Scientist: Which surface does this antibody Fv cover on Campylobacter jejuni ribosomal protein uS15?

The target sequence is MALDSAKKAEIVAKFAKKPGDTGSTEVQVALLTARIAELTEHLKIYKKDFSSRLGLLKLVGQRKRLLSYLKRKDYNSYSKLITELNLRDK

The starting binder is VH: QVQLVQSGAEVKKPGASVKVSCKASGYTFTFDDINWVRQAPGQGLEWMGWISLSSGDTNYAQKVQGRVTMTADTSTSTAYMDLRSLRSDDTAVYYCAREDGLIRPNLMDVWGQGTTVTVSS VL: DIVMTQTPLSLSVTPGQPASISCKSSQSLLGVIDNDYLYWYLQKPGQPPQLLIYKASNRYSGVPDRFSGSGSGTDFTLKISRVEAEDVGIYYCMQTRNDPYTFGQGTKVEIK

Here is the predicted structure of the unmutated complex.
């Protein structure tokens, strides 16, 4: 849990599909991407933190599943999201 | 540590093809992307495209689109770049570079030693 | 395509003196989540490029602290606080904000 409340709120506001939306697929993917980035930077410093490394892999898997869902549900939103977040959905 | 070892230098005539290999050794995640970057003599660096080692998906630079095929053999952790219909301006050193395959498609931190391809009549 | 413009293209430096290289992009490299998608590489003679700075300002593992990156958006700078003989080579900026990845023209750094 590396995100602070202010950064989390900024991400939610940017990607929300409607006012008050904290749970849409787009918001969840954006929040996961932010957590993955922070945890990745942590692990470059603390290379022996294997529990955080396992957590990182779990977050990547969660993001992949949400992206697969969004791609099926709403391809245009998916395409915009991966471009905005600079992702290559593999 | 992860290393990328490329195949040896090639001399080709215009119109021929060349296939360069890039073998990853050490610790490699299946999510790695291999980028191909070339450098003509005395010139800067030019990105050619990438291939996903996990899915085989590719994206090619427009300048080489239609003449290049990038492939991978995941069982040997080897990527290949096949450039066809060679021209003299394809003379360059060809590098492969790994992107960190865990989470980020944009950190090219490990590079192969380079493969010199000379195209001359 | 995002065009990357480096200045100067050549730089001759007395050992121990600072050096500064500018990189300007034709489009913003700013990420929504992360820092800017701007990278600095050093290519020593006869070698492949080696990563120095990622995401505009982060030193890659093993890179001496005399190297620092700064800037945001479209304007970026690499600084070497004290140039050493081993720092000779061609420096490239590169962006990964969009495919295709693109490089600056390179800045050749030499020792006087």
């Amino acid at each position: 849990m590396a995100l602070d409340s202010a950064k989390k709120a900024e991400i939610v506001a940017k990607f929300a599909k409607k006012p008050g939306d904290t749970g849409s697929t787009e918001v969840q993917v954006a929040l996961l991407t932010a957590r993955i980035a922070e945890l990745t930077e942590h692990l470059k410093i603390y290379k022996k933190d294997f529990s955080s490394r396992l957590g990182l892999l779990k977050l990547v898997g969660q993001r992949k599943r949400l992206l697969s869902y969004l791609k099926r549900k709403d391809y245009n939103s998916y395409s915009k999201l991966i471009t905005e977040l600079n992702l290559r959905d593999k | 540590q992860v290393q990328l070892v490329q195949s040896g230098a090639e001399v080709k005539k215009p119109g021929a093809s060349v296939k360069v290999s890039c073998k990853a050794s050490g610790y490699t995640f299946t999510f790695d992307d291999i980028n191909w970057v070339r450098q003509a003599p005395g010139q800067g660096l030019e990105w050619m495209g990438w291939i996903s080692l996990s899915s085989g998906d590719t994206n090619y630079a427009q300048k080489v689109q239609g003449r290049v095929t990038m492939t991978a053999d995941t069982s040997t952790s080897t990527a290949y770049m096949d450039l066809r219909s060679l021209r003299s301006d394809d003379t360059a050193v060809y590098y492969c570079a790994r992107e960190d395959g865990l989470i980020r498609p944009n950190l090219m931190d490990v590079w192969g030693q380079g493969t010199t391809v000379t195209v001359s009549s | 395509d995002i065009v990357m413009t480096q200045t100067p293209l050549s730089l001759s430096v007395t050992p121990g003196q600072p050096a500064s290289i500018s990189c300007k992009s034709s489009q913003s490299l700013l990420g929504v989540i992360d820092n800017d998608y701007l990278y600095w590489y050093l290519q020593k003679p006869g070698q492949p490029p080696q990563l120095l700075i990622y995401k505009a300002s982060n030193r890659y593992s093993g890179v001496p602290d005399r190297f620092s990156g700064s800037g945001s958006g479209t304007d970026f700078t690499l600084k070497i606080s004290r140039v050493e003989a081993e720092d000779v080579g061609i420096y490239y900026c590169m962006q990964t904000r969009n495919d295709p990845y693109t490089f600056g023209q390179g800045t050749k750094v030499e020792i006087k």

Colleague: Parts of several helices and the C-terminal tail. All structures and binding effects here are computed, not measured. Numbering is sequential along each chain; binder residues carry VH or VL, and all others are the target's.

Scientist: True or false: VH L102I/R104Q, in CDR-H3, would favor binding.

Colleague: False; predicted binding is about the same. Neither version has a reliable pose to interpret, and the start remains the parent sequence.

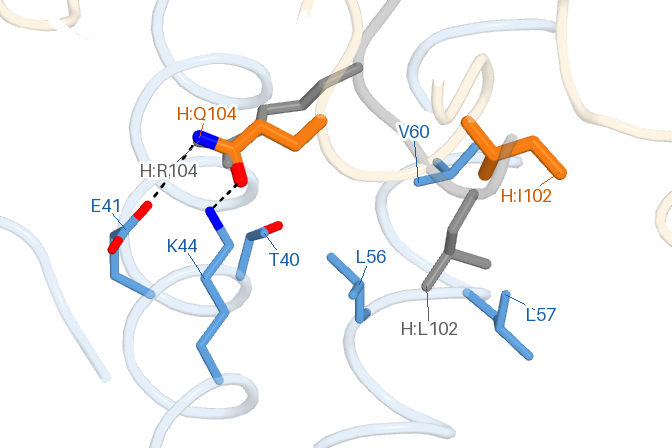
VH L102I/R104Q near T40, K44 and L56, with old side chains gray, new ones orange and target residues blue. Here and below, any dashes link polar atoms that lie close in one sampled model; the text follows the consensus of the predictions, so the two can differ.

Scientist: What would you anticipate from VH I103T/R104Q with VL V32A, in CDR-L1?

Colleague: A predicted improvement, giving a new parent sequence. VL A32 rests against F15 and E84, its backbone hydrogen-bonding to K14. VH T103 meets T40 and L56, while VH Q104 grazes T40. No mutation can be credited alone.

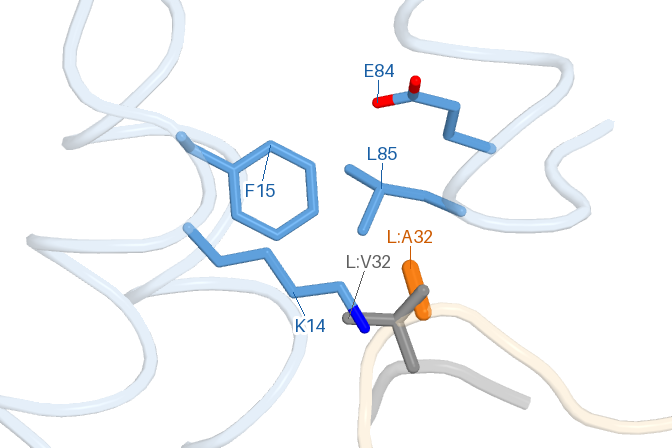
VL V32A near K14, F15 and E84.

Scientist: Is VH D33E/E99S/T103I with VL A32V favorable or unfavorable? Besides two reversions, it changes VH D33, salt-bridged to R88 and K90, and VH E99, bridged to R88.

Colleague: Unfavorable in the prediction, with no dependable pose. Serine cannot balance R88's charge, which may contribute.

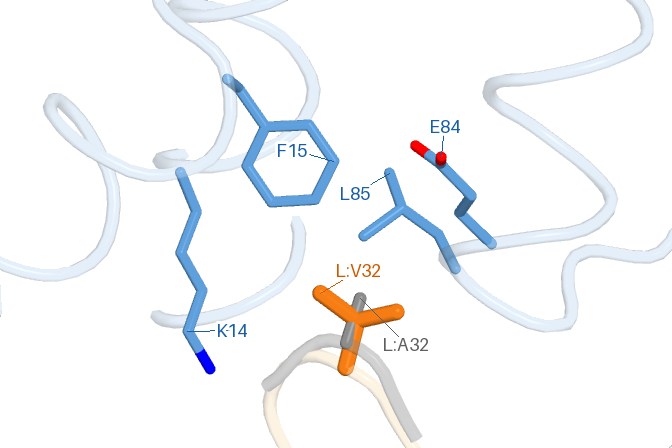
VL A32V near K14, F15 and E84.

Scientist: Would VH S55Y/P105Y with VL A32R favor binding? VH S55 brushes K90, VH P105 brushes N86 and L87, and VL A32 bonds to K14.

Colleague: No; predicted binding is far worse, and the placement uncertain. Three larger side chains may crowd the interface, and K14 might repel arginine.

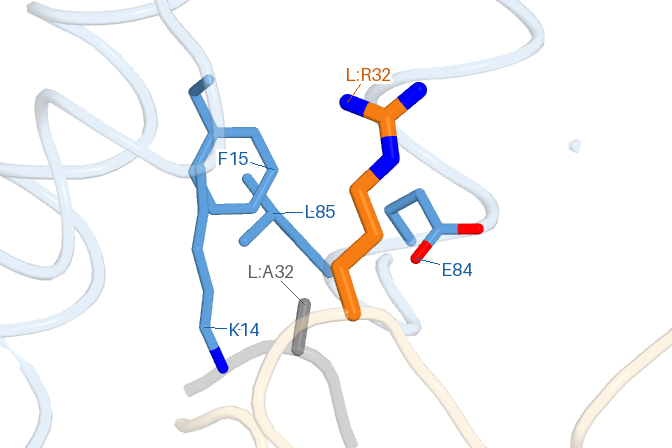
VL A32R near K14, F15 and E84.

Scientist: What about VH E99S with VL D34G/Y101R? VH E99 pairs with R88, VL D34 pairs with K7, and VL Y101 packs against and hydrogen-bonds to R88.

Colleague: Expect a large decline. The new contacts are unclear, but R88 plausibly suffers from losing an acidic partner and gaining a positive neighbor.

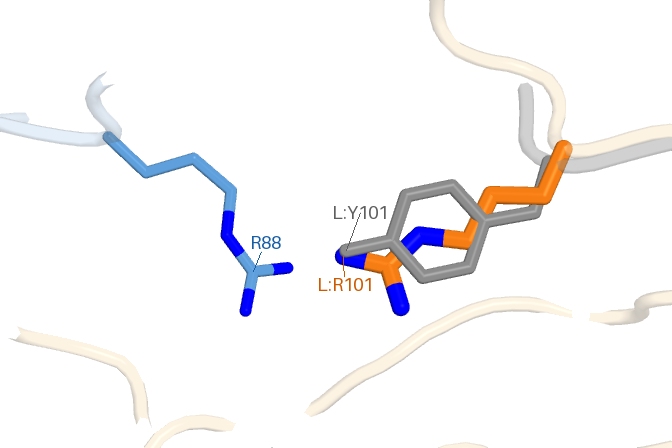
VL Y101R near R88.

Scientist: Is VH S55A with VL A32H/I33A favorable? VH S55 skims K90, VL A32 lies against F15 and E84, and VL I33 against T33, A34 and L85.

Colleague: It is predicted to be strongly unfavorable, without a trustworthy pose. Trimming the isoleucine may sacrifice hydrophobic packing, though that mutation isn't isolated.

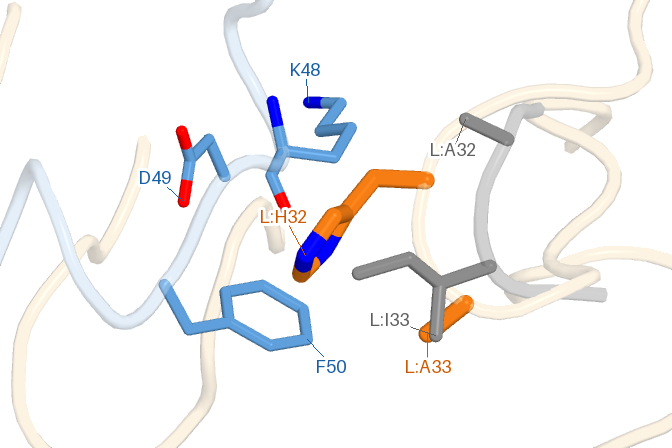
VL A32H/I33A near K48, D49 and F50, with the old binder overlaid on the new pose.

Scientist: True or false: VH E99S/L102I with VL A32S would help. The originals contact R88, L57 and V60, and the K14 patch, respectively.

Colleague: False; modelled binding weakens and the pose is unresolved. Each variant containing VH E99S declines, suggesting the acid matters, though other mutations always accompany it.

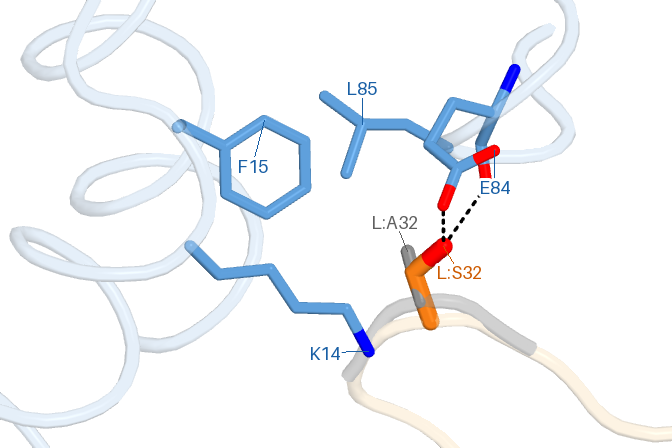
VL A32S near K14, F15 and E84.

Scientist: What would you expect from VH N106Y/L107E with VL D36N? VH N106 and VH L107 just reach N86 and K44, respectively; VL D36 has no consistent contact.

Colleague: A predicted improvement, so all three carry forward. VH Y106 lies against R88, VH E107 salt-bridges K44, and VH Q104 gains packing with L87, while VL N36 stays unengaged. An aromatic face and a complementary charge probably turn marginal contacts into useful ones.

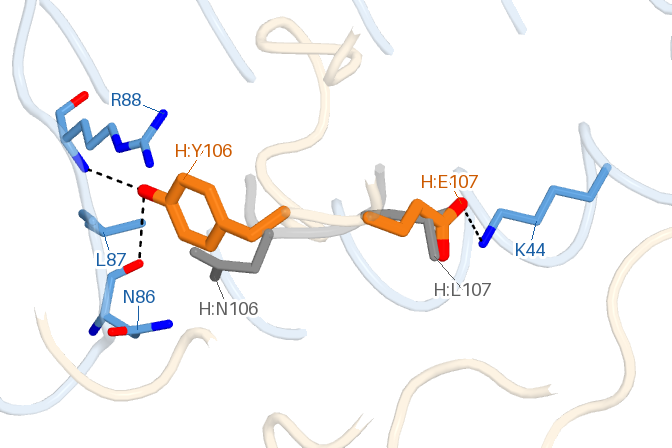
VH N106Y/L107E near K44, N86 and R88.

Scientist: Favorable or unfavorable: VH D33R/E107R with VL A32P/Y101P? The VH acids pair with R88, K90 and K44; VL A32 hydrogen-bonds to K14 and E84, and VL Y101 to R88.

Colleague: Very unfavorable, as computed, with no clear placement. The arginines likely face repulsion, and proline cannot donate a backbone hydrogen bond.

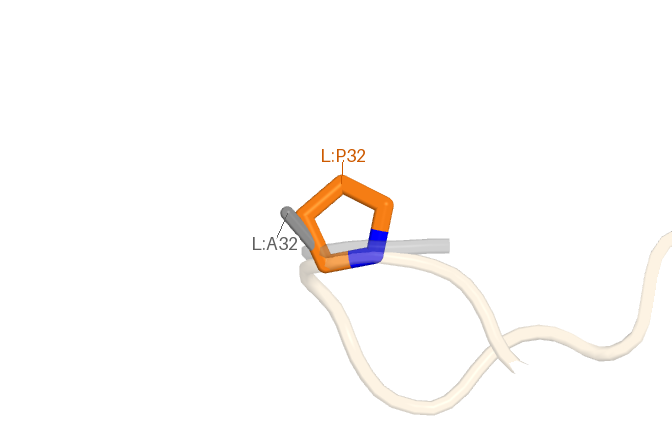
VL A32P, with the old binder overlaid on the new pose and no target residue drawn.

Scientist: Would VH E99D/T103I favor binding? The glutamate bridges to R88, and the threonine touches T40.

Colleague: Yes, predicted binding improves, and this becomes the parent sequence. VH D99 keeps the bridge, and VH I103 reaches both T40 and L56. The VH G101 backbone bonds to K90 and VH P105 meets R88, although packing with L57 and L87 is lost and VH E107 nears the like-charged E41. Isoleucine may suit the nonpolar L56, but it also appears in poorer designs, so context probably matters.

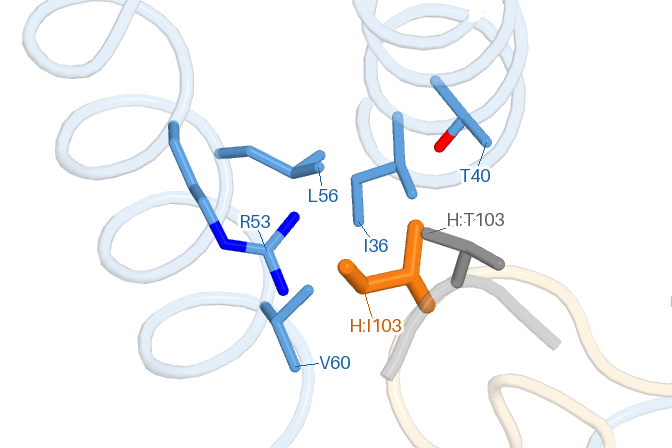
VH T103I near I36, T40 and L56.

Scientist: What do you anticipate for VH S52D/L102I/P105N with VL D34G? The VH residues touch K90, V60 and R88, respectively. VL D34 bridges to K7 and K14 but sits near E10.

Colleague: A modelled improvement; all four join the parent sequence. VH D52 adds a salt bridge to K90, and VH I102 keeps V60 while its backbone bonds to R63. VH N105 only grazes T40 and K44, but VH D33 and VH N35 gain contacts with R88, and VH Q104 regains L87. VL G34 has no stable partner, and VL I33 loses F15 and L85. A better grip on the tail may outweigh those losses.

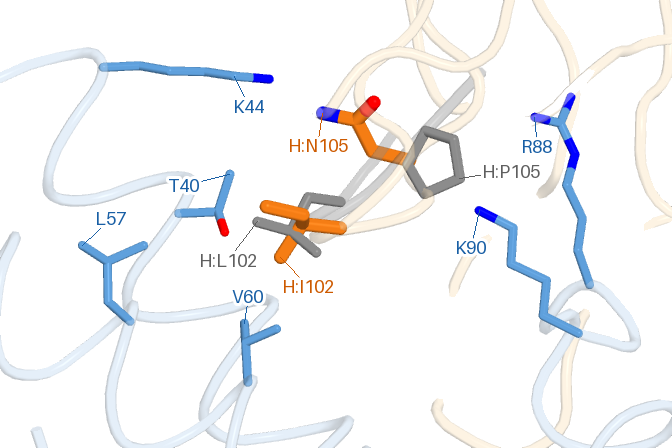
VH L102I/P105N near T40, K44, V60 and R88.

Scientist: Is VH D99G/N105P with VL R97M favorable or unfavorable? VH D99 pairs with R88, VH N105 skims T40 and K44, and VL R97 hydrogen-bonds to N86 and the T83 backbone.

Colleague: Predicted binding falls sharply, and the pose becomes uncertain. Glycine and methionine cannot reproduce those polar side-chain interactions, a likely cause.

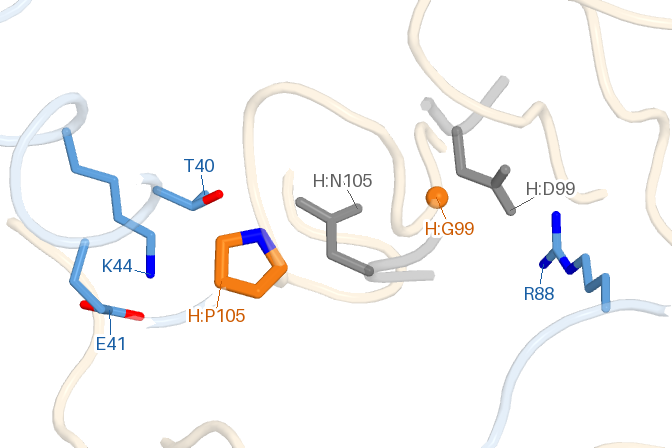
VH D99G/N105P near T40, K44 and R88.

Scientist: True or false: VH D33K/Q104L would favor binding. The aspartate bridges R88 and K90; the glutamine touches L87 and bonds to the R88 backbone.

Colleague: False; expect much weaker binding. No reliable pose emerges, but lysine presumably repels the basic tail, and leucine's side chain cannot hydrogen-bond.

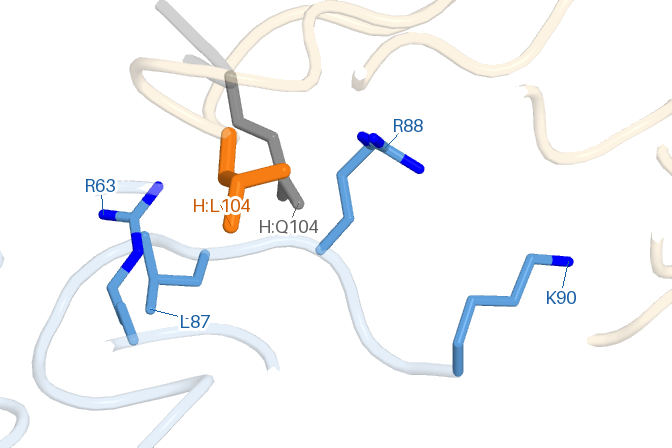
VH Q104L near R63, L87 and R88.

Scientist: What would VL A32Y/Y37N do? The alanine contacts K14, F15 and E84, and the existing tyrosine rests on N86.

Colleague: Essentially no predicted change, so the parent sequence stays. VL Y32 spreads over I11, K14, F15, A30, T33 and L85, bonding to the A30 and A34 backbones. VL N37 bonds to N86, but VL R97 loses its bond there and VL I33 loses T33. Gains may offset losses, and bulk alone seems not to be the obstacle at VL position 32.

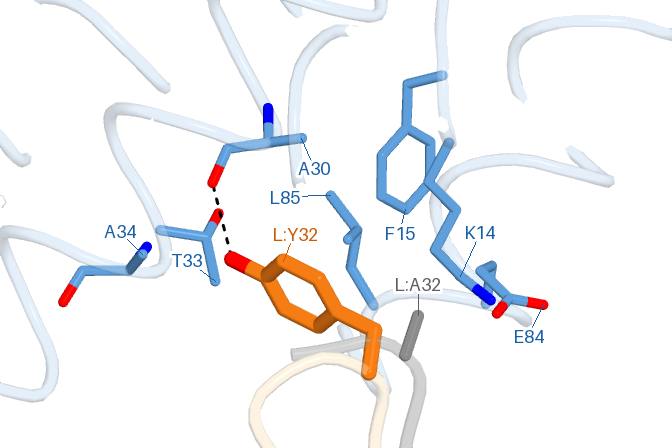
VL A32Y near F15, A30, T33 and L85.

Scientist: And is VH D33Q/Q104D with VL Y37S favorable? The originals engage the tail at R88 and K90, L87 and R88, and N86, respectively.

Colleague: Unfavorable, by prediction. VH Q33 hydrogen-bonds to R88 without the salt bridges, VH D104 turns to pair with R63, and VL S37 bonds to N86. Contacts with K90 shift from VH W50 and VH D52 toward VH D57 and VH T58. Poorer charge pairing with the tail may outweigh the new bridge.

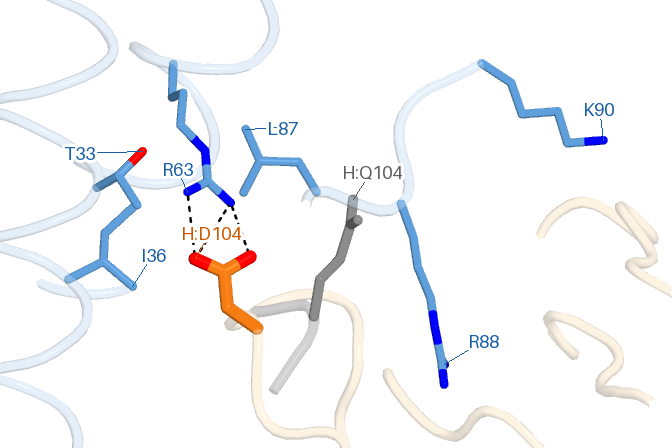
VH Q104D near R63, L87 and R88.

Scientist: Which design comes out best overall?

Colleague: The one carrying VH S52D/E99D/L102I/R104Q/P105N/N106Y/L107E and VL V32A/D34G/D36N. It has a confidently modelled interface and far better predicted binding than the start.

Its sequence is VH: QVQLVQSGAEVKKPGASVKVSCKASGYTFTFDDINWVRQAPGQGLEWMGWIDLSSGDTNYAQKVQGRVTMTADTSTSTAYMDLRSLRSDDTAVYYCARDDGIIQNYEMDVWGQGTTVTVSS VL: DIVMTQTPLSLSVTPGQPASISCKSSQSLLGAIGNNYLYWYLQKPGQPPQLLIYKASNRYSGVPDRFSGSGSGTDFTLKISRVEAEDVGIYYCMQTRNDPYTFGQGTKVEIK

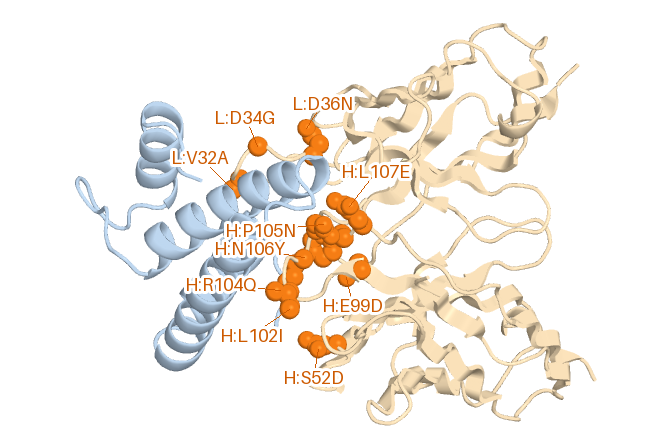
The final complex, target pale blue and binder pale orange, with side chains differing from the start as orange spheres.

Scientist: So what does this target want?

Colleague: The predictions favor acids at VH 33, 52 and 99 around R88 and K90, and at VH 107 facing K44. Aromatic VH W50, VH Y106 and VL Y101 flank R88, while VH Q104 and VL R97 hydrogen-bond to the tail. Isoleucines at VH 102, VH 103 and VL 33 cover the helices, and VL 32 accommodates alanine or, alongside VL Y37N, tyrosine. Although the mutations come in groups, the predictions argue against neutralizing those acids, removing the tail's hydrogen-bond partners, or placing positive charges beside R88 and K90.